The starting design is a 234-residue antibody Fv directed at an Lrp/AsnC family transcriptional regulator from the TACK group.

Target sequence: MRGRGLLNACILIKTTPLQTESVLEKTAKLKGVRKAFVVYGRFDMIAFAETDDYPGIRALTGTINAIEGVRSTETLVEA

Starting design: VH: QVQLVQSGAEVKKPGASVKVSCKASGYTFTDNFIHWVRQAPGQGLEWMGYIMPSSGYTKYHQNFKDRVTMTRDTSISTAYMELSRLRSDDTAVYYCARDDDDIPAIYLFAYWGQGTTVTVSS VL: DIVMSQSPSSLSASVGDRVTITCKSSQSLYSSDLGANLLAWYQQKPGKSPKLLIYWASTRYSGVPDRFSGSGSGTDFTLTISSLQPEDFATYYCQQTQKGSTFGQGTKLEIK

Computed backbone of the complex, before any changes:
């Protein structure tokens, strides 16, 4: 399936204790990630991502979930 | 073209503080980490820490954690490193450095400032 | 901290020589996340900022001549300059990038 214009997503990340900084350093350099922040609350980090299409967002989320220290993610994609 | 231009040389007495600036140009300042690395005369390179300019998040090497403060002003694309309670062994050249956009690693310093000489003497 | 040790501390060589510089880390630099050894090499000339040469143990940075090559894995790494040029006389540093950053103490390469 051909991609459309750029898609924006917000990826909410839960990390293991003491690994949030390592996850931030790795996530911030992933292709498609525009910004990443440490946050307080139900999640430990937020990544703002921009990719060509929905499969790109799914691939990026999969890459983030594979990082050591990531427990789970929730992805909110622009409508 | 990416450029990092640092403030000029400083002479300080022990116990004082120094604040070095690093003005970035040629890229979007908030996209990359700014690291600080120092080099004492005739010695090797010592990483001090970084700041993430988008958020202001910092990580300091344990050796500097109690004395260093890294800040930035995004309105003028400038990062700062302040080292307090200076000692004579803080005499060094202080560099700011930035990662490369095409390498997925923040600790690979592709761009460097020209260095700022800080001399701490009685 | 991961300790980085270089050898030799200095060496003298002539233009056209092949030289090797070694770097050892106190723990493995292999990263399964990146599938690479997180070791870099820098060149620094007097009065100048360092210049990135090699990253991930063996990948040349953009614009670096192919006479520079890196090798090794785990804890033992080598920088090789296959045929020295006049501009290669400098100090060389290895760097680990697995936990923060730590540099080796440097190897000064001088003209014989």
């Amino acid at each position: 399936m051909r991609g459309r214009g750029l898609l924006n997503a917000c990826i909410l990340i839960k990390t293991t204790p003491l690994q949030t900084e390592s996850v931030l350093e790795k996530t911030a350099k992933l292709k498609g990630v525009r910004k990443a922040f440490v946050v307080y609350g139900r999640f430990d980090m937020i990544a703002f991502a921009e990719t060509d299409d929905y499969p790109g967002i799914r691939a990026l989320t999969g890459t983030i979930n594979a990082i050591e220290g990531v427990r789970s993610t929730e992805t909110l994609v622009e409508a | 073209q990416v450029q990092l231009v640092q403030s000029g040389a400083e002479v300080k007495k022990p116990g004082a503080s120094v604040k070095v600036s690093c003005k970035a140009s040629g890229y979007t300042f908030t996209d990359n980490f700014i690291h600080w690395v120092r080099q004492a005369p005739g010695q090797g390179l010592e990483w001090m820490g970084y700041i993430m300019p988008s958020s202001g998040y910092t990580k300091y090497h344990q050796n500097f954690k109690d004395r260093v403060t890294m800040t930035r002003d995004t309105s003028i694309s400038t990062a700062y490193m302040e080292l307090s309670r200076l000692r004579s062994d803080d005499t060094a050249v202080y560099y700011c450095a930035r990662d490369d956009d095409d390498i997925p690693a923040i600790y690979l310093f592709a761009y460097w400032g020209q260095g700022t000489t800080v001399t701490v003497s009685s | 901290d991961i300790v980085m040790s270089q050898s030799p501390s200095s060496l003298s060589a002539s233009v056209g020589d092949r030289v090797t510089i070694t770097c050892k880390s106190s723990q493995s630099l292999y990263s399964s996340d990146l599938g690479a050894n997180l070791l870099a090499w820098y060149q620094q000339k007097p009065g100048k900022s360092p210049k990135l040469l090699i990253y991930w143990a063996s990948t040349r940075y953009s614009g670096v001549p192919d006479r520079f090559s890196g090798s090794g894995s785990g804890t033992d790494f080598t920088l090789t300059i296959s045929s020295l040029q006049p501009e290669d006389f400098a100090t060389y540093y290895c760097q680990q990038t697995q936990k923060g950053s730590t540099f080796g103490q440097g190897t000064k390469l001088e003209i014989k």

Binder residues carry a VH or VL label, and numbering runs sequentially along each chain. All structures and outcomes are computed rather than measured, with binding changes reflecting how a structure prediction model rates each variant's interface.

The antibody sits across a helix and a neighbouring strand. On the target helix, Glu21 meets VH Tyr57 and Lys59, while Glu25 meets VH Tyr50, Lys59, Ile106 and Tyr107. Target Lys26 pairs with VL Asp33, and target Lys29, in the loop just beyond, with VH Asp99. CDR-H2 reaches over to the target strand at Ala36, Phe37 and Val38. Each mutant is built on, and compared with, the best sequence so far: the working design.

## VH Met52Val

Does the antibody bind the target better with VH Met52Val?

Prediction: No, far worse.

This CDR-H2 methionine rests against target Leu24 and Ala36, spanning helix and strand. With valine, the model cannot place the antibody reliably. A short, branched side chain probably lacks the reach.

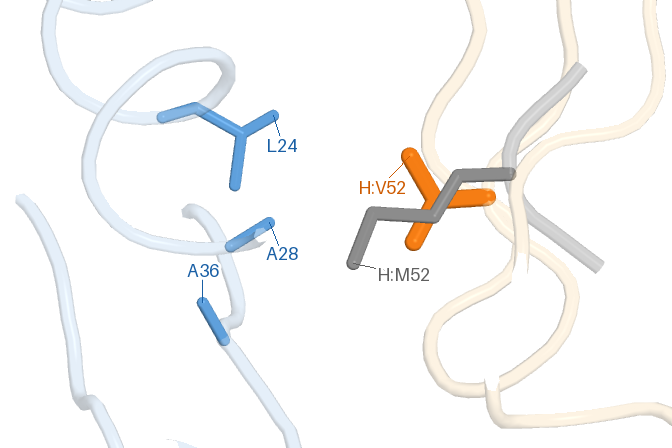
VH Met52Val, with the old side chain gray, the new one orange, and target Leu24, Ala28 and Ala36 blue. Here and below, any dashes link polar atoms that lie close in one sampled model; the text goes by what most predictions agree on, which may be fewer bonds.

## VH Ile106His

If the antibody carried VH Ile106His, would its binding get stronger?

Prediction: No, it would weaken sharply.

The isoleucine, in CDR-H3, lies against target Glu25 and Lys29, whose charged tips sit on hydrocarbon stems. The mutant has no convincing bound arrangement, perhaps because a broad, polar ring fits those stems poorly.

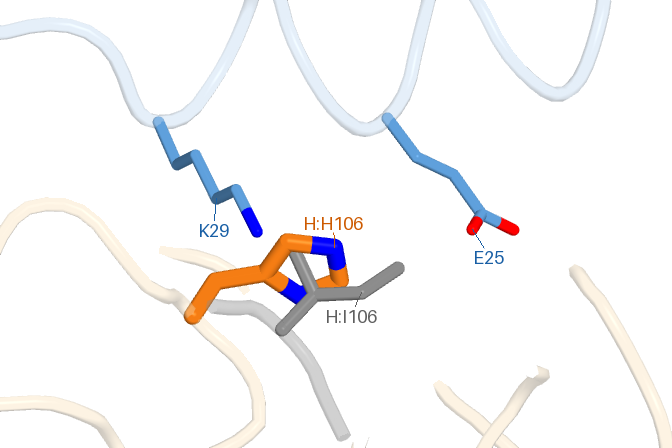
VH Ile106His beside target Glu25 and Lys29.

## VH Tyr107Ile

Does VH Tyr107Ile improve binding?

Prediction: No, it makes binding much worse.

This CDR-H3 tyrosine both presses against target Glu25 and hydrogen-bonds to it. Isoleucine has neither ring nor hydroxyl, which likely explains the loss, although the mutant's placement is too uncertain to read contacts from.

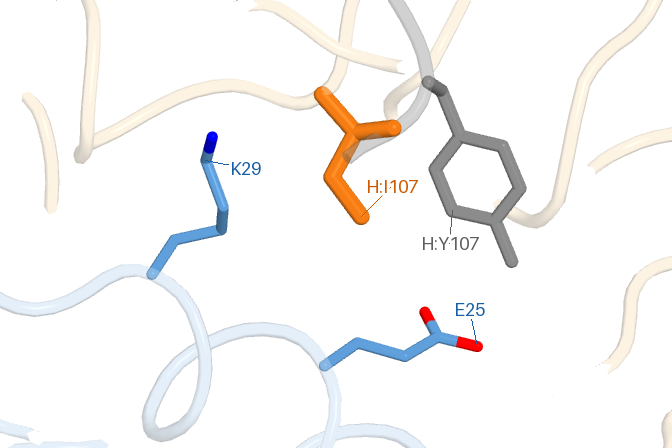
VH Tyr107Ile laid onto the earlier design's pose, with target Glu25 and Lys29.

## VL Asp33Asn

Does VL Asp33Asn give stronger binding than the working design?

Prediction: No, binding weakens greatly.

The CDR-L1 aspartate forms a salt bridge with target Lys26 but also sits near the negative target Glu68. Asparagine keeps the shape and drops the charge, and the docking becomes uncertain. The attraction appears to outweigh any repulsion.

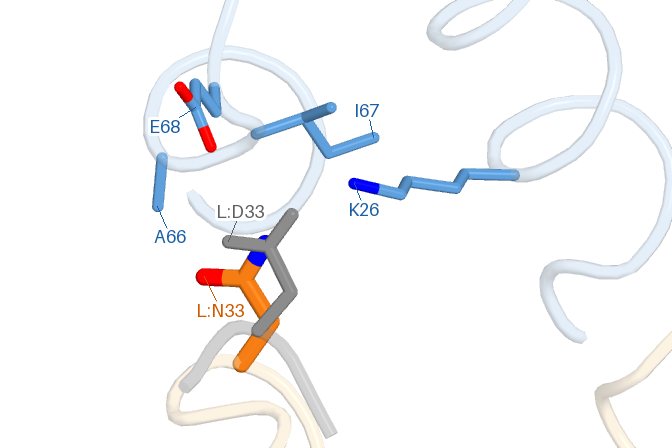
VL Asp33Asn laid onto the earlier design's pose, with target Lys26, Ala66, Ile67 and Glu68.

## VH Ser55Gln

What happens to binding with VH Ser55Gln?

Prediction: Binding increases by a wide margin.

Serine at this CDR-H2 position touches only target Phe37. Glutamine keeps that contact, extends to target Val38 and hydrogen-bonds to its backbone. The extra length seems to bring an amide within range of the strand. This mutant becomes the working design.

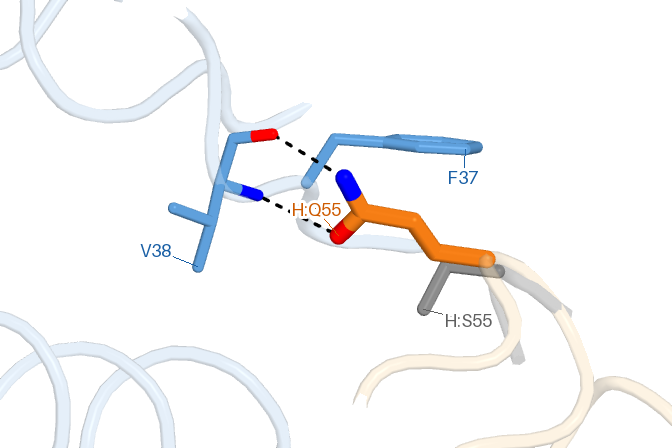
VH Ser55Gln with target Phe37 and Val38.

## VL Asp33Pro

What's the verdict on VL Asp33Pro?

Prediction: Unfavourable, with weaker binding.

Proline gives up the salt bridge to target Lys26 and makes no lasting contact of its own. Elsewhere, VH Asp99 settles against target Lys29, without making up the difference. As with asparagine, the missing charge is the likely cost.

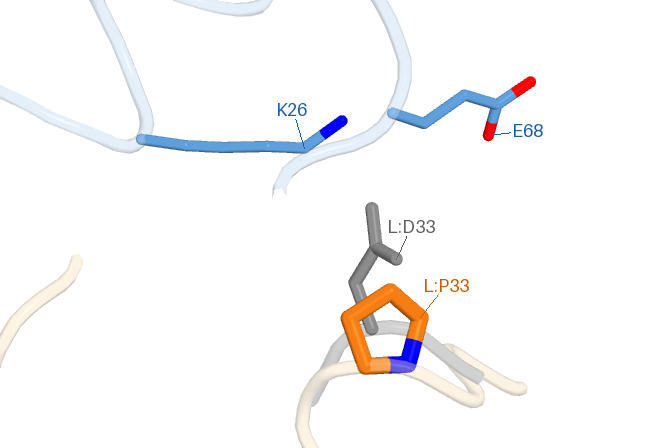
VL Asp33Pro near target Lys26 and Glu68.

## VH Met52Phe

Does the antibody bind better with VH Met52Phe?

Prediction: No, worse.

In the working design, the methionine touches target Leu24. Phenylalanine reaches target Ala28 and Ala36 as well, so contacts alone do not explain the decline. A rigid ring may fit less comfortably than a flexible chain.

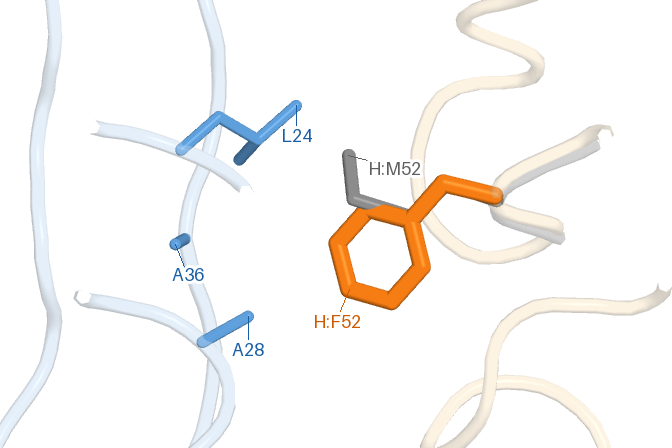
VH Met52Phe with target Leu24, Ala28 and Ala36.

## VH Ser54Val

If the antibody carried VH Ser54Val, would its binding get stronger?

Prediction: Yes, it would get stronger.

This CDR-H2 serine has no consistent partner. Valine leans on target Phe37, plausibly giving the ring a nonpolar surface to shelter against. VL Asp33 also gains packing against target Lys26. The substitution joins VH Ser55Gln in the working design.

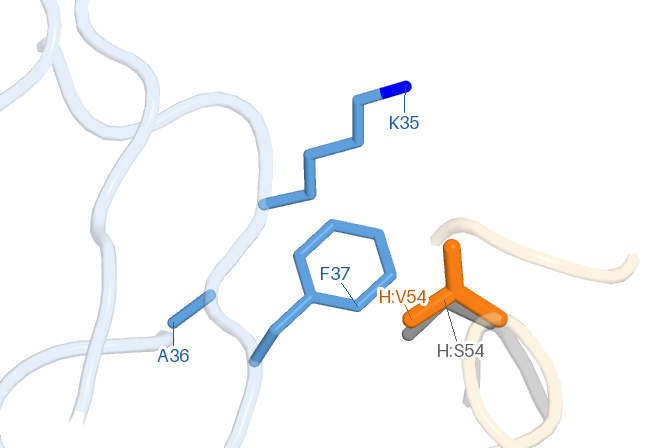
VH Ser54Val beside target Lys35, Ala36 and Phe37.

## VL Ser31Asp

Does VL Ser31Asp improve binding?

Prediction: Yes, binding improves.

The serine, in CDR-L1, makes no stable contact with the target. Aspartate forms a salt bridge to target Lys26, already the partner of VL Asp33, suggesting that this lysine welcomes more negative charge. The working design takes on this substitution too.

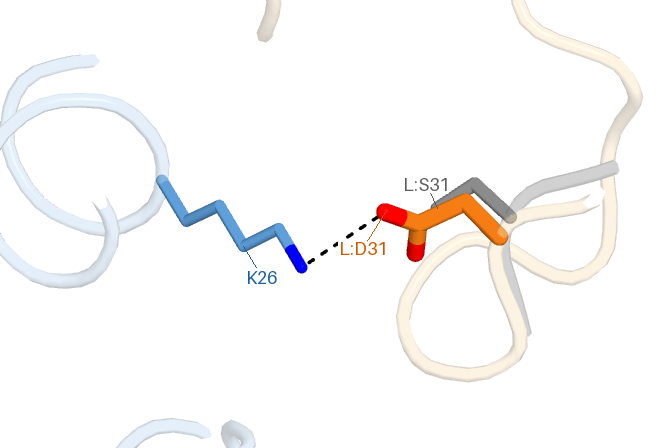
VL Ser31Asp with target Lys26.

## VH Val54Pro

Does VH Val54Pro give stronger binding than the working design?

Prediction: No, binding weakens severely.

Proline still touches target Phe37, as valine does, and VH Ile103 gains a backbone hydrogen bond to target Lys29. These contacts leave the drop unexplained. One possibility is that proline's constrained backbone strains CDR-H2. Valine stays.

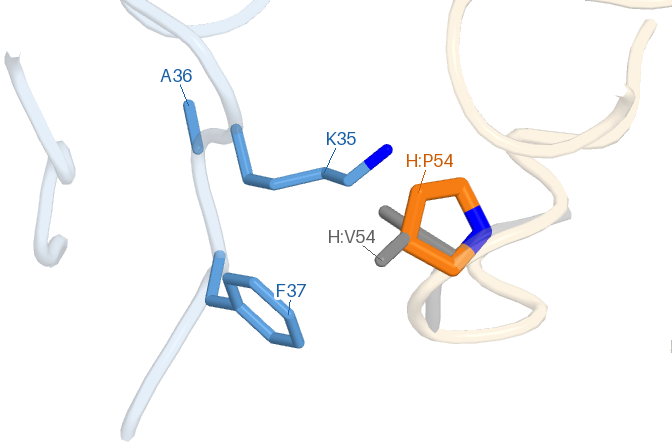
VH Val54Pro beside target Lys35, Ala36 and Phe37.

## VH Ile103Tyr

What happens to binding with VH Ile103Tyr?

Prediction: Binding decreases.

Either residue at this CDR-H3 position only grazes target Lys29. In the mutant, however, VH Asp99 and Pro104 both lose their packing against that lysine, so the larger side chain may disturb the surrounding loop.

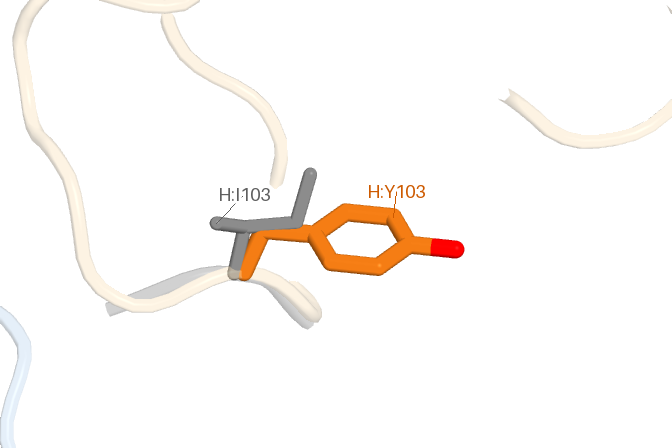
VH Ile103Tyr, with no target residue close enough to be drawn.

## VH Ile106Glu

What's the verdict on VH Ile106Glu?

Prediction: Unfavourable, with weaker binding.

Where isoleucine sits snugly against target Glu25 and Lys29, glutamate hardly meets them, perhaps repelled by Glu25. VH Asp99 and Pro104 also lose their packing on Lys29. New contacts, VH Phe33 against target Leu24 and a backbone hydrogen bond between VH Ile103 and target Lys29, do not compensate.

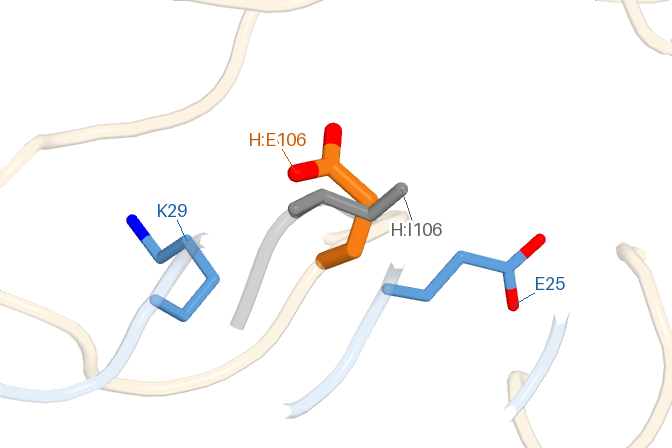
VH Ile106Glu with target Glu25 and Lys29.

## VH Tyr50Glu

Does the antibody bind better with VH Tyr50Glu?

Prediction: No, far worse.

This CDR-H2 tyrosine lies against target Glu25 and hydrogen-bonds to it. With glutamate, no dependable complex emerges. The substitution would replace a hydrogen-bond donor with a negative charge facing another, a probable source of repulsion.

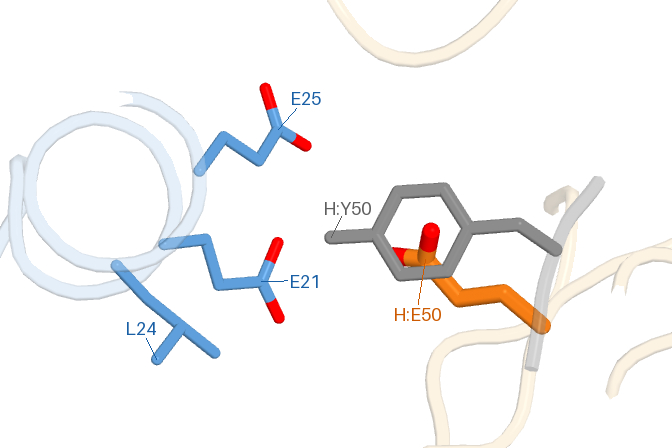
VH Tyr50Glu near target Glu21, Leu24 and Glu25.

## VH Met52Asn

If the antibody carried VH Met52Asn, would its binding get stronger?

Prediction: No, it would become much weaker.

Methionine gives target Leu24 a nonpolar partner. With the shorter, polar asparagine, the model is unsure where the antibody sits. Alongside valine and phenylalanine, this suggests that the position needs length, flexibility and hydrophobicity together.

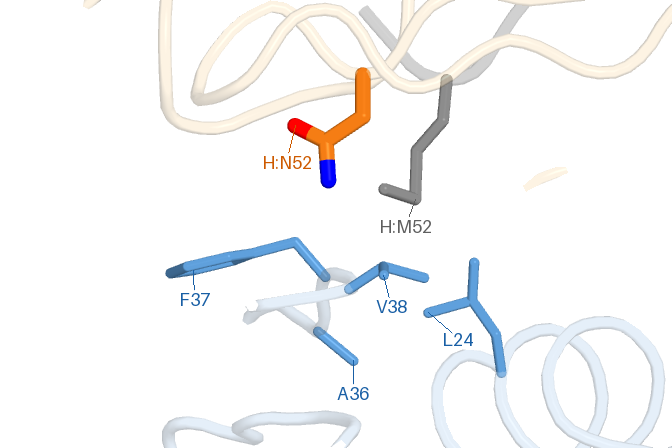
VH Met52Asn with target Leu24, Ala36, Phe37 and Val38.

## VH Ile106Val

Does VH Ile106Val improve binding?

Prediction: No, it's roughly neutral.

Valine preserves isoleucine's contacts with target Glu25 and Lys29, though VH Asp99 loses its packing against the lysine. Unlike histidine or glutamate, a slightly smaller aliphatic side chain seems able to do the same job. The working design keeps isoleucine.

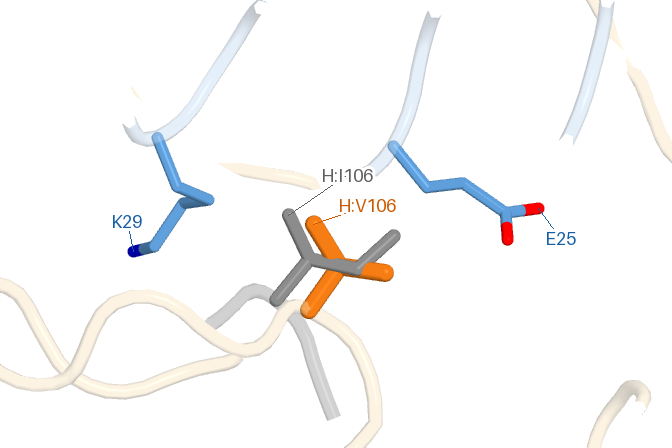
VH Ile106Val beside target Glu25 and Lys29.

## VH Gln55Ser

Does VH Gln55Ser give stronger binding than the working design?

Prediction: No, binding weakens.

Returning to serine retains the contact with target Phe37 but forfeits the packing and backbone hydrogen bond at target Val38. VH Pro104 also loses its packing against target Lys29. Glutamine's reach appears to matter even with valine next door, and glutamine stays.

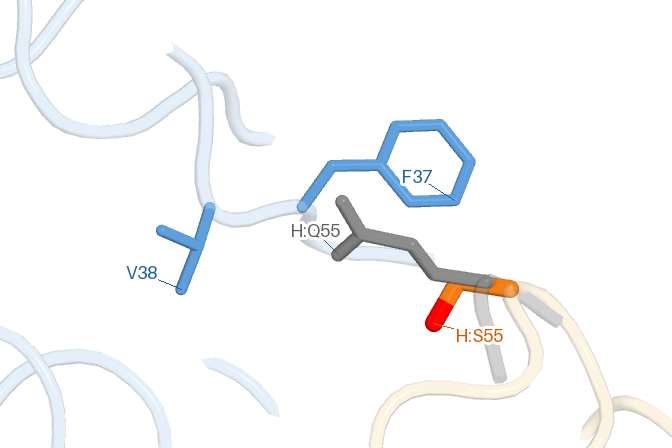
VH Gln55Ser with target Phe37 and Val38.

## What this target wants

The best design of the series carries VH Ser54Val + VH Ser55Gln + VL Ser31Asp. It is predicted to bind far better than the start, with a confidently modelled interface.

Final design: VH: QVQLVQSGAEVKKPGASVKVSCKASGYTFTDNFIHWVRQAPGQGLEWMGYIMPVQGYTKYHQNFKDRVTMTRDTSISTAYMELSRLRSDDTAVYYCARDDDDIPAIYLFAYWGQGTTVTVSS VL: DIVMSQSPSSLSASVGDRVTITCKSSQSLYDSDLGANLLAWYQQKPGKSPKLLIYWASTRYSGVPDRFSGSGSGTDFTLTISSLQPEDFATYYCQQTQKGSTFGQGTKLEIK

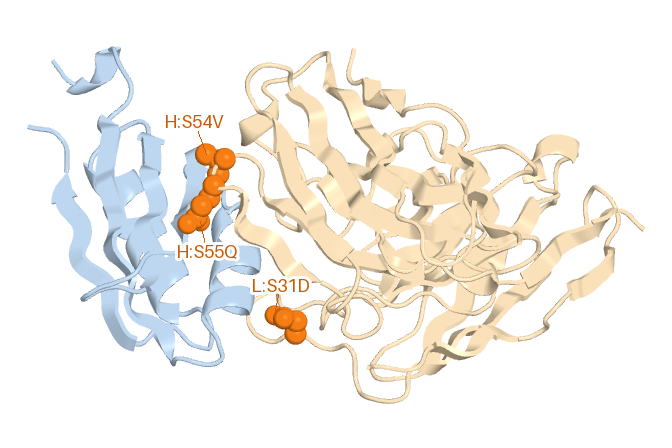
The whole final complex, with the target pale blue, the binder pale orange, and the side chains that differ from the start as orange spheres.

Along the target strand, the predictions favour a small hydrophobic side chain at VH 54, against Phe37, and a glutamine at VH 55, long enough to reach the backbone of Val38. Against target Leu24, they prefer flexible, nonpolar VH Met52 to every alternative tried.

On the helix, they favour tyrosines at VH 50 and 107 to hydrogen-bond with target Glu25, isoleucine or valine at VH 106 against target Glu25 and Lys29, and aspartates at VL 31 and 33 for target Lys26. VH Tyr57 and Lys59 engage target Glu21, and VH Asp99 and Asp100 hold target Lys29, though no mutant tests these positions.

The predictions argue against placing acids beside target Glu25, removing the charge at VL 33, putting proline at VH 54, or adding rings at VH 52, 103 or 106. Extra contact alone is no guarantee: the favoured substitutions each give a target group a chemically suitable partner while leaving the established ones in place.